Antibody variants against the RNA-binding protein KhpA

The target was the RNA-binding protein KhpA, with this sequence: MKSLVEHIAKALVDEPDEVLVTEQQEGDTLSITLYVHPSDVGKVIGKQGRTAKAMRSLVYAAAVPEHKRVRLDIVD

The starting antibody Fv, numbered sequentially along its heavy (H:) and light (L:) chains, was: VH: QVQLQESGPGLVKPSQTLSLTCSFSGFSLDDDGVGVGWIRQPSGKGLEWLAHIDDKGDKSYNPSLKSRLTISKDTSKNQVSLKITSVTAADTAVYFCARLIRNRHYFDSWGQGTLVTVSS VL: DIQMTQSTSSLSASVGDRVTITCRASQSIGKLLNWYQQKPGKAVKLLIYWANRLQSGVPSRFSGSGSGTDYTLTISSLQQEDFATYFCQQGYTLPYTFGQGTKLEIK

Here is the predicted structure of the unmutated complex.
Amino acid sequence: MKSLVEHIAKALVDEPDEVLVTEQQEGDTLSITLYVHPSDVGKVIGKQGRTAKAMRSLVYAAAVPEHKRVRLDIVD
Amino acid sequence: QVQLQESGPGLVKPSQTLSLTCSFSGFSLDDDGVGVGWIRQPSGKGLEWLAHIDDKGDKSYNPSLKSRLTISKDTSKNQVSLKITSVTAADTAVYFCARLIRNRHYFDSWGQGTLVTVSS
Amino acid sequence: DIQMTQSTSSLSASVGDRVTITCRASQSIGKLLNWYQQKPGKAVKLLIYWANRLQSGVPSRFSGSGSGTDYTLTISSLQQEDFATYFCQQGYTLPYTFGQGTKLEIK
Repeated sequence: MKSLVEHIAKALVDEPDEVLVTEQQEGDTLSITLYVHPSDVGKVIGKQGRTAKAMRSLVYAAAVPEHKRVRLDIVD
Repeated sequence: QVQLQESGPGLVKPSQTLSLTCSFSGFSLDDDGVGVGWIRQPSGKGLEWLAHIDDKGDKSYNPSLKSRLTISKDTSKNQVSLKITSVTAADTAVYFCARLIRNRHYFDSWGQGTLVTVSS
Repeated sequence: DIQMTQSTSSLSASVGDRVTITCRASQSIGKLLNWYQQKPGKAVKLLIYWANRLQSGVPSRFSGSGSGTDYTLTISSLQQEDFATYFCQQGYTLPYTFGQGTKLEIK
């Protein structure tokens, strides 16, 4: 899931070298955190959060075969 | 304005359970994206992360001590508690609590620490 | 677990000196490297987060740099109040781990 989020984020931003994705197991939840350059936050969130919602949907779909609870946070 | 303060027993006998309480102000565990963690420092040594609990109630433990640690929160009292069972002299340390910024993975405000000595 | 190594345990310097403290991770940590200052009898203070971002309220003489496994904390002009022990910490994966510390002493 880290690679999926990373690939998508780098395609959306103007500063792809500032993209970082972490995965951490926090209790029963796999916590995925996406870091982008502050100027790129709007590009990853999208209008009314639509891009972020789409990205979360893809991450959730990728988690279903592995029966994992996942959280995606976007951080500037 | 953010303040954290540790309280503990000072002295604990080997094999007993060490109980610590972190009382804090200036933020709440109802706030999004925060947590409280425990870090210890044996005399003259480095810092060791023990555990943290976040605003969602998710708990994380250092695997080297996981079977001995229990972290819990009381959000209405602005308190977080840590218990360490079956203590030995190796658990003698200054114990800190600190505010975790959960999705940034750093501790931005710390208490002053409380010394706990494990001795017969 | 990711080991964090601060190869220098103590440094001596004079007020006004430029000081550099190093930290190495046992694997790449993606710039999720934080620096803390510890003074005797005082709460630990966050200085730098994510390798190079200055925490609010921290003097601009403090700066950080690095990527991958190698990171540095720089104090551009050492002040009397900068006597302390400095720790690095990785936030990349659990368990969070700290370097052993570098004690900065004034000559």

All structures were computed, so every effect on binding described here is a prediction and not a measurement.

The first design combined H:Asn103Lys with L:Tyr92Trp. H:Asn103 hydrogen-bonded through its backbone to target Tyr35 and lay against target Asp73 and Val75. L:Tyr92 hydrogen-bonded to target Lys2, rested on target Thr22 and made a backbone hydrogen bond to target Gln24. The design was predicted to bind far worse than the start, and no reliable bound arrangement emerged. Lysine may have been too long for its site, and tryptophan lacks the tyrosine hydroxyl, but neither change could be blamed alone.

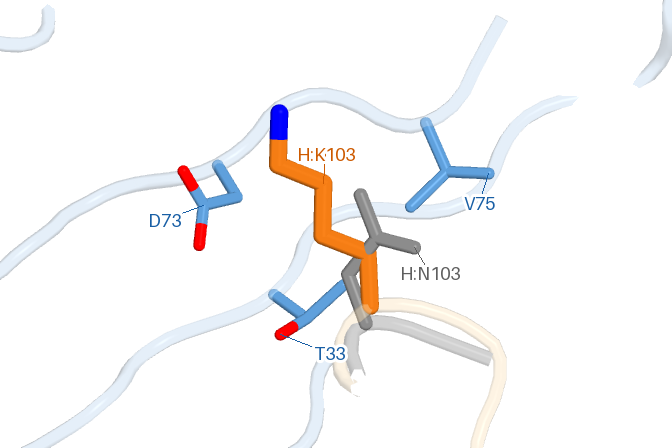
H:Asn103Lys, with the old side chain in gray, the new one in orange, and target Thr33, Asp73 and Val75 in blue. The close-ups each come from a single predicted structure, whose polar contacts are dashed; a bond that most other predictions lack is treated as absent in the text.

The second design paired L:Tyr92Trp with H:Arg102Lys. H:Arg102 formed a salt bridge with target Asp73 and leaned against target Arg71 despite their like charges. By the model, this variant was much less likely to bind, and its placement was uncertain. The shared tryptophan was a suspect, although lysine also lacks the flat guanidinium group that lets one arginine stack on another.

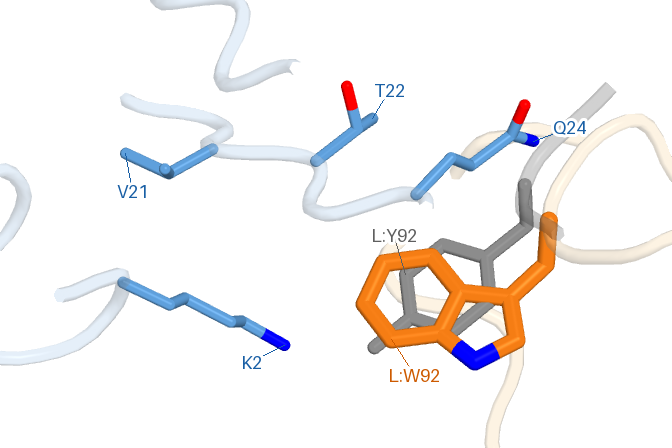
L:Tyr92Trp beside target Lys2, Val21, Thr22 and Gln24.

Next, H:Asn103Thr alone replaced the CDR-H3 asparagine that touched target Tyr35, Asp73 and Val75. The predicted effect was positive, and this design became the parent sequence, the basis for further changes and comparisons. Threonine kept the backbone hydrogen bond to target Tyr35 and the contact with target Asp73. No added contact explained the gain, though a short, beta-branched side chain may have steadied the loop.

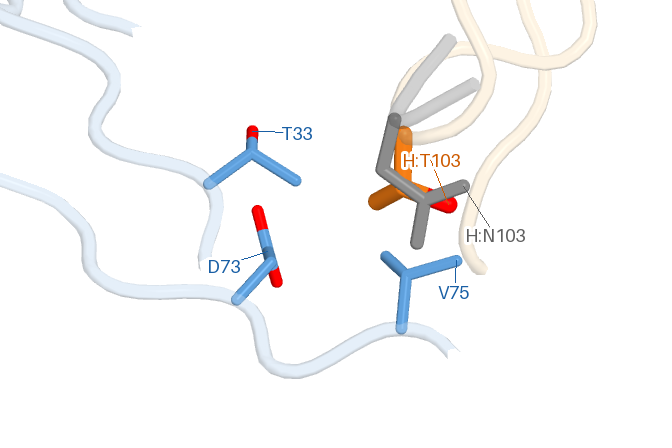
H:Asn103Thr with target Thr33, Asp73 and Val75.

H:Thr103His then exchanged that threonine, next to target Tyr35 and Asp73, for a residue with an aromatic ring. The design was predicted to bind worse, so threonine stayed. The model gave no dependable complex, but the result suggested limited room at this position, as the lysine design also had.

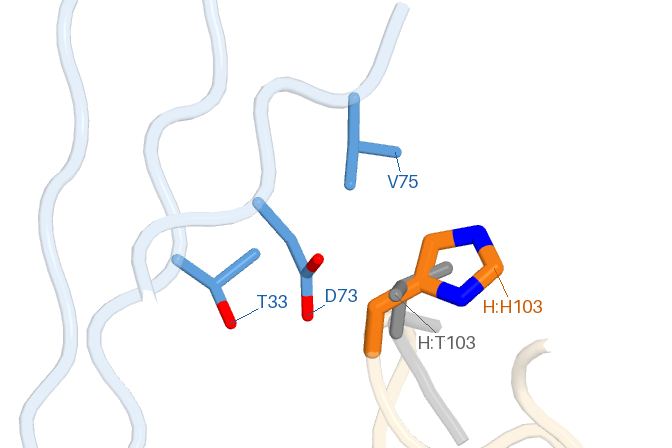
H:Thr103His with target Thr33, Asp73 and Val75.

In CDR-L2, L:Trp50Tyr altered a residue that covered target Tyr35 and Val75. The predicted effect was neutral, and the change was not kept. Tyrosine still met target Tyr35 but no longer rested on target Val75, while L:Arg53 gained a hydrogen bond to the backbone of target Asp76. Either the smaller ring sufficed or the new bond offset the lost packing.

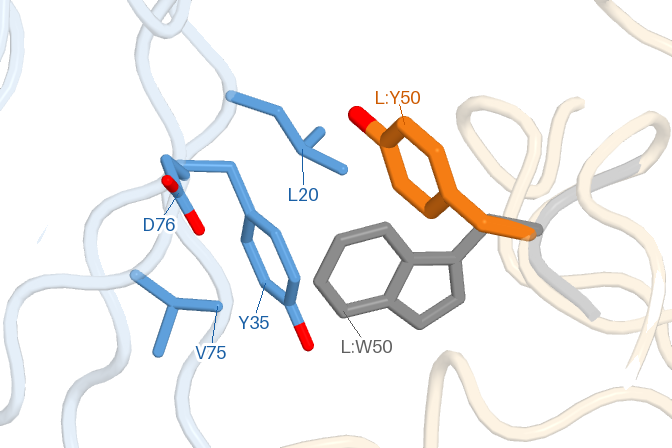
L:Trp50Tyr among target Leu20, Tyr35, Val75 and Asp76.

Another design joined H:Asp54Glu to L:Leu32Asp. H:Asp54 formed a salt bridge with target Arg71 while lying near the like charge of target Glu26, and L:Leu32 nestled against target Leu20 and Tyr35. The pair made the antibody far less likely to bind, by the model, and left no trustworthy structure. Putting a carboxylate against nonpolar side chains was probably costly, since it would shed water without gaining a partner charge. The longer glutamate may also have contributed.

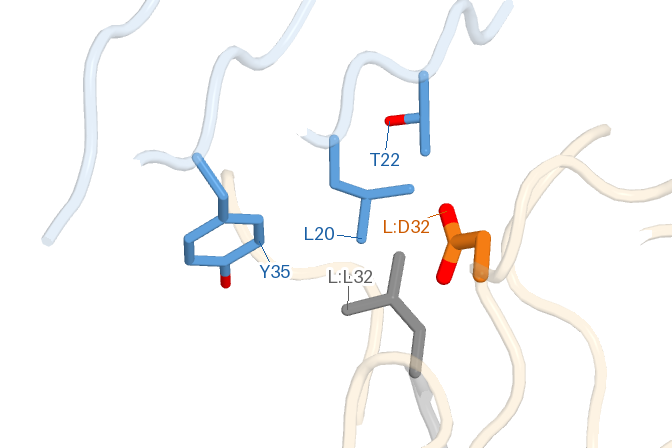
L:Leu32Asp near target Leu20, Thr22 and Tyr35.

H:His105Asp and L:Arg53Lys were also tried together. In the parent sequence, the histidine hydrogen-bonded to target Tyr35, and the arginine only grazed target Asp76. The predicted effect was strongly negative, and the antibody could not be placed with confidence. An added negative charge plausibly suited this acid-rich target surface poorly, though the design did not separate the two changes.

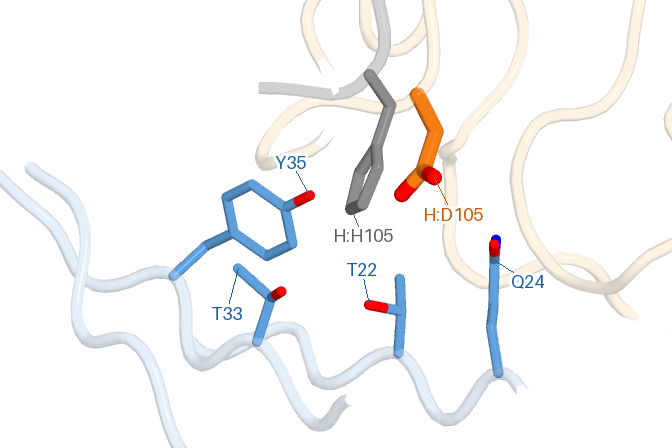
H:His105Asp with target Thr22, Gln24, Thr33 and Tyr35.

The single change H:His105Ala removed the ring of the same histidine, the hydrogen-bonding partner of target Tyr35. This design was predicted to bind about as well as the parent sequence, which was retained. Alanine made no lasting contact with the target. Nearby, target Gln24 lost its hydrogen bonds with L:Gly91 and L:Tyr96 and gained one with the backbone of L:Leu94. The histidine thus appeared dispensable.

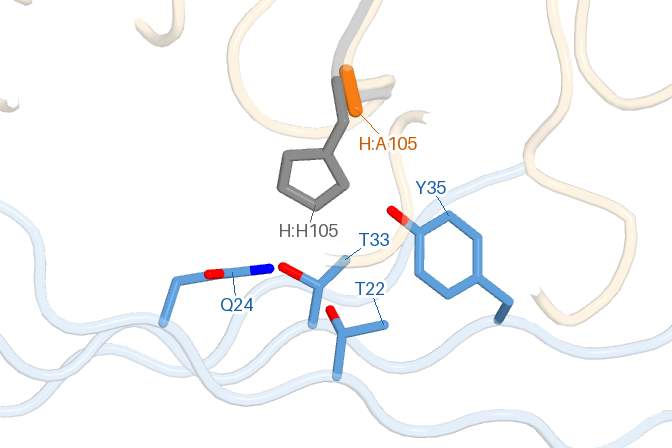
H:His105Ala with target Thr22, Gln24, Thr33 and Tyr35.

L:Leu94Asn replaced a CDR-L3 leucine that pressed against target Gln24. The model rated the variant less likely to bind, and it was set aside. Asparagine merely brushed target Gln24, Gln25 and Glu26, and H:Asp58 lost its packing against target Glu26. Even a polar residue such as glutamine has a hydrocarbon stem, which leucine probably covered better.

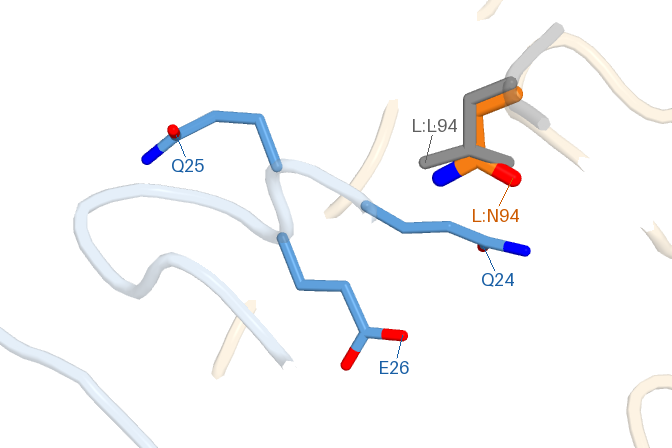
L:Leu94Asn alongside target Gln24, Gln25 and Glu26.

In CDR-L1, L:Lys31Phe changed a residue that had no consistent contact with the target. The design was predicted to bind better and became the parent sequence, with H:Thr103 carried along. Phenylalanine settled onto target Leu20 and Tyr35, the same residues that L:Leu32 touched. The likely benefit was fuller burial of this hydrophobic patch from a previously idle position.

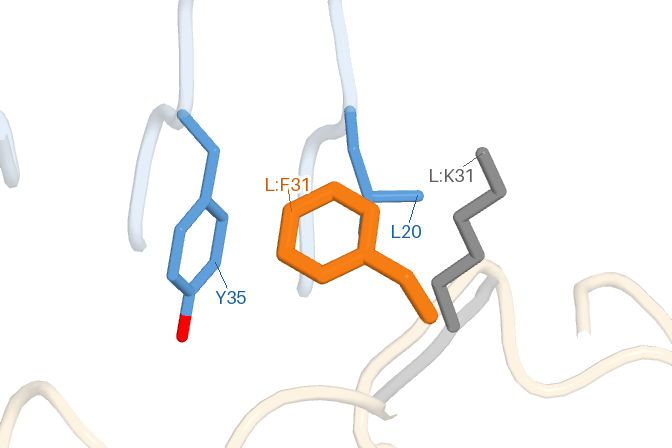
L:Lys31Phe with target Leu20 and Tyr35.

The following design carried H:Thr103Lys and L:Gly30Trp. The threonine contacted target Asp73 and bonded through its backbone to target Tyr35, whereas the glycine scarcely reached target Leu20. Binding was predicted to be far worse, with no convincing complex to inspect. Lysine at H:103 had now appeared in two unfavorable pairs, consistent with a preference for a compact residue. Tryptophan in place of glycine could also have crowded or distorted CDR-L1.

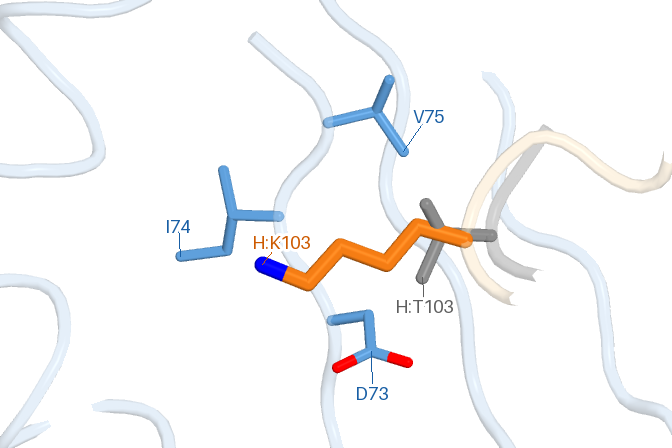
H:Thr103Lys near target Asp73, Ile74 and Val75.

H:His105Lys was then combined with L:Thr93Asn. The histidine still hydrogen-bonded to target Tyr35, and the threonine made only glancing contact with target Glu23 and Gln24. The predicted effect was strongly positive, and both changes entered the parent sequence. H:Lys105 lay along target Gln24 and hydrogen-bonded to it, while L:Asn93 remained as peripheral as the threonine had been. These contacts pointed to lysine, whose long, positive side chain could suit an acidic surface, but without either change tested alone the gain belonged to the pair.

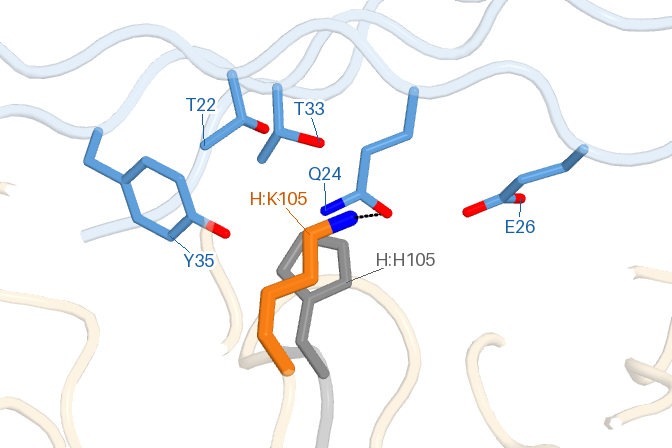
H:His105Lys among target Thr22, Gln24, Glu26, Thr33 and Tyr35.

L:Phe31Leu put an aliphatic side chain in place of the ring resting on target Leu20 and Tyr35. By the model, the result was much less likely to bind, so phenylalanine remained. Leucine held no steady contact, and the hydrogen bond from H:Lys105 to target Gln24 disappeared. Hydrophobicity alone seemed insufficient here without the reach and flat face of the ring.

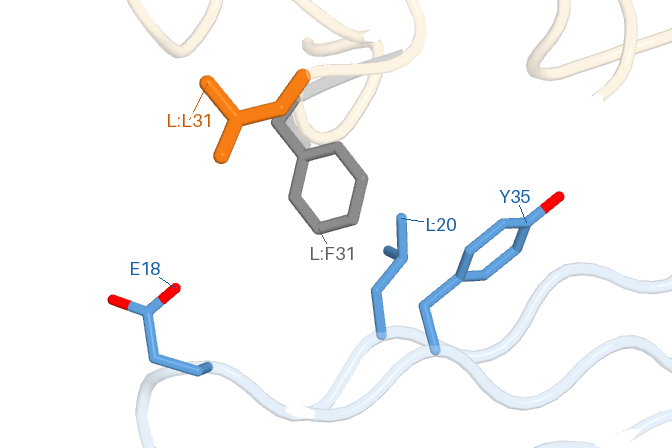
L:Phe31Leu near target Glu18, Leu20 and Tyr35.

At the neighboring position, L:Leu32Tyr introduced a ring where leucine touched target Leu20 and Tyr35. This design was predicted to bind far worse and yielded no reliable pose. Tyrosine may have been too bulky or too polar at its tip. Together with the earlier aspartate design, this suggested a snug, nonpolar site.

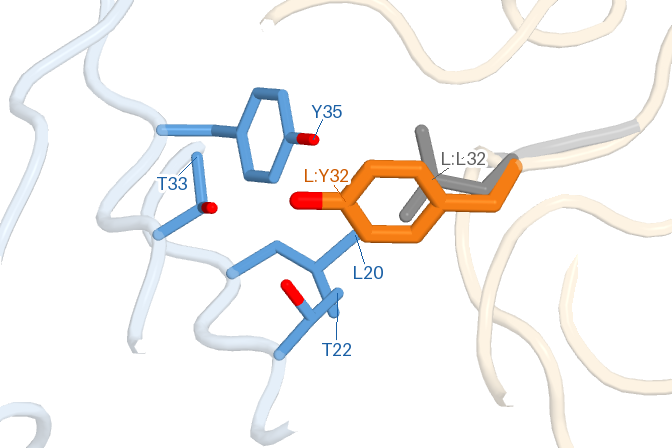
L:Leu32Tyr laid onto the pose of the parent sequence, with target Leu20, Thr22, Thr33 and Tyr35.

In CDR-H2, H:Ser60Arg replaced a small residue that skimmed target Gln25, Glu26 and Gly27. The change had a large negative predicted effect and was dropped. Arginine did lie against target Glu26, but the salt bridge from H:Asp54 to target Arg71 was lost. So were the backbone hydrogen bond between H:Lys59 and target Gly27 and the bond from H:Lys105 to target Gln24. Accommodating the large side chain probably shifted the loop, outweighing any attraction between opposite charges.

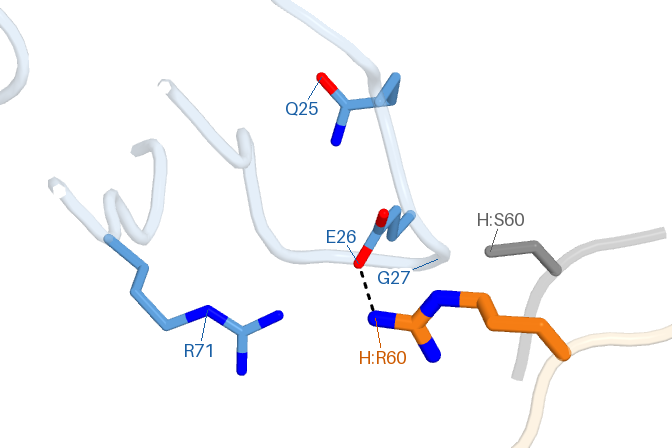
H:Ser60Arg with target Gln25, Glu26, Gly27 and Arg71.

H:Asp54Ile removed the carboxylate that paired with target Arg71 and sat close to target Glu26. The model found the design about equally likely to bind, and the parent sequence stood. Isoleucine touched both target residues only lightly, and H:Lys105 lost its packing against target Gln24. Giving up the salt bridge may have been balanced by relief from charge repulsion.

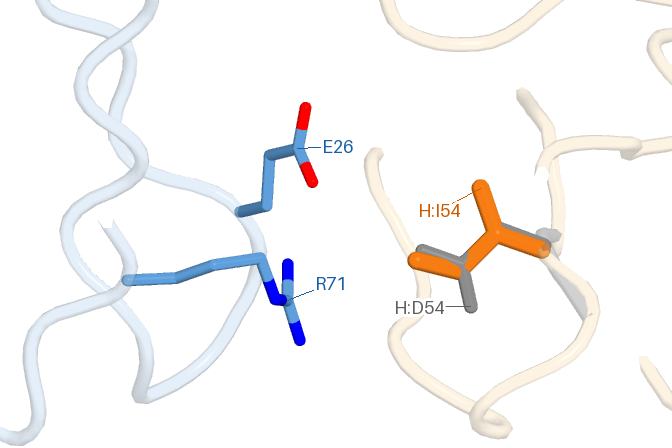
H:Asp54Ile beside target Glu26 and Arg71.

The best design overall carried H:Asn103Thr, H:His105Lys, L:Lys31Phe and L:Thr93Asn. It was predicted to bind far better than the start, and its interface was modeled with confidence.

Its sequence was: VH: QVQLQESGPGLVKPSQTLSLTCSFSGFSLDDDGVGVGWIRQPSGKGLEWLAHIDDKGDKSYNPSLKSRLTISKDTSKNQVSLKITSVTAADTAVYFCARLIRTRKYFDSWGQGTLVTVSS VL: DIQMTQSTSSLSASVGDRVTITCRASQSIGFLLNWYQQKPGKAVKLLIYWANRLQSGVPSRFSGSGSGTDYTLTISSLQQEDFATYFCQQGYNLPYTFGQGTKLEIK

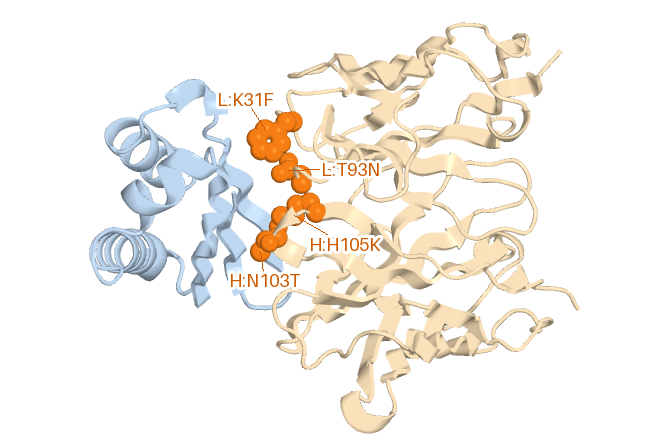
The whole final complex, with the target in pale blue, the antibody in pale orange and the side chains that differ from the start as orange spheres.

Taken together, the predictions favored a binder that covered target Leu20 and Tyr35 with well-fitted nonpolar side chains: phenylalanine at L:31, leucine at L:32 and, over target Tyr35, tryptophan or tyrosine at L:50. They also favored surrounding target Gln24, with leucine at L:94 for packing and hydrogen bonds from L:Tyr96, the backbones of L:Gly91 and L:Tyr92, and lysine at H:105, which was tested only alongside L:Asn93. A compact threonine was preferred at H:103, against target Asp73 and Val75. In the best model, salt bridges linked H:Arg102 to target Asp73 and H:Asp58 to target Arg69 and Arg71, whereas the one from H:Asp54 appeared expendable.

The predictions disfavored histidine at H:103, tyrosine at L:32 and arginine at H:60, all larger than the residues they replaced, as well as leucine at L:31 and asparagine at L:94. Aspartate at L:32 or H:105, lysine at H:103 and tryptophan at L:92 also looked best avoided, although that evidence came only from paired changes.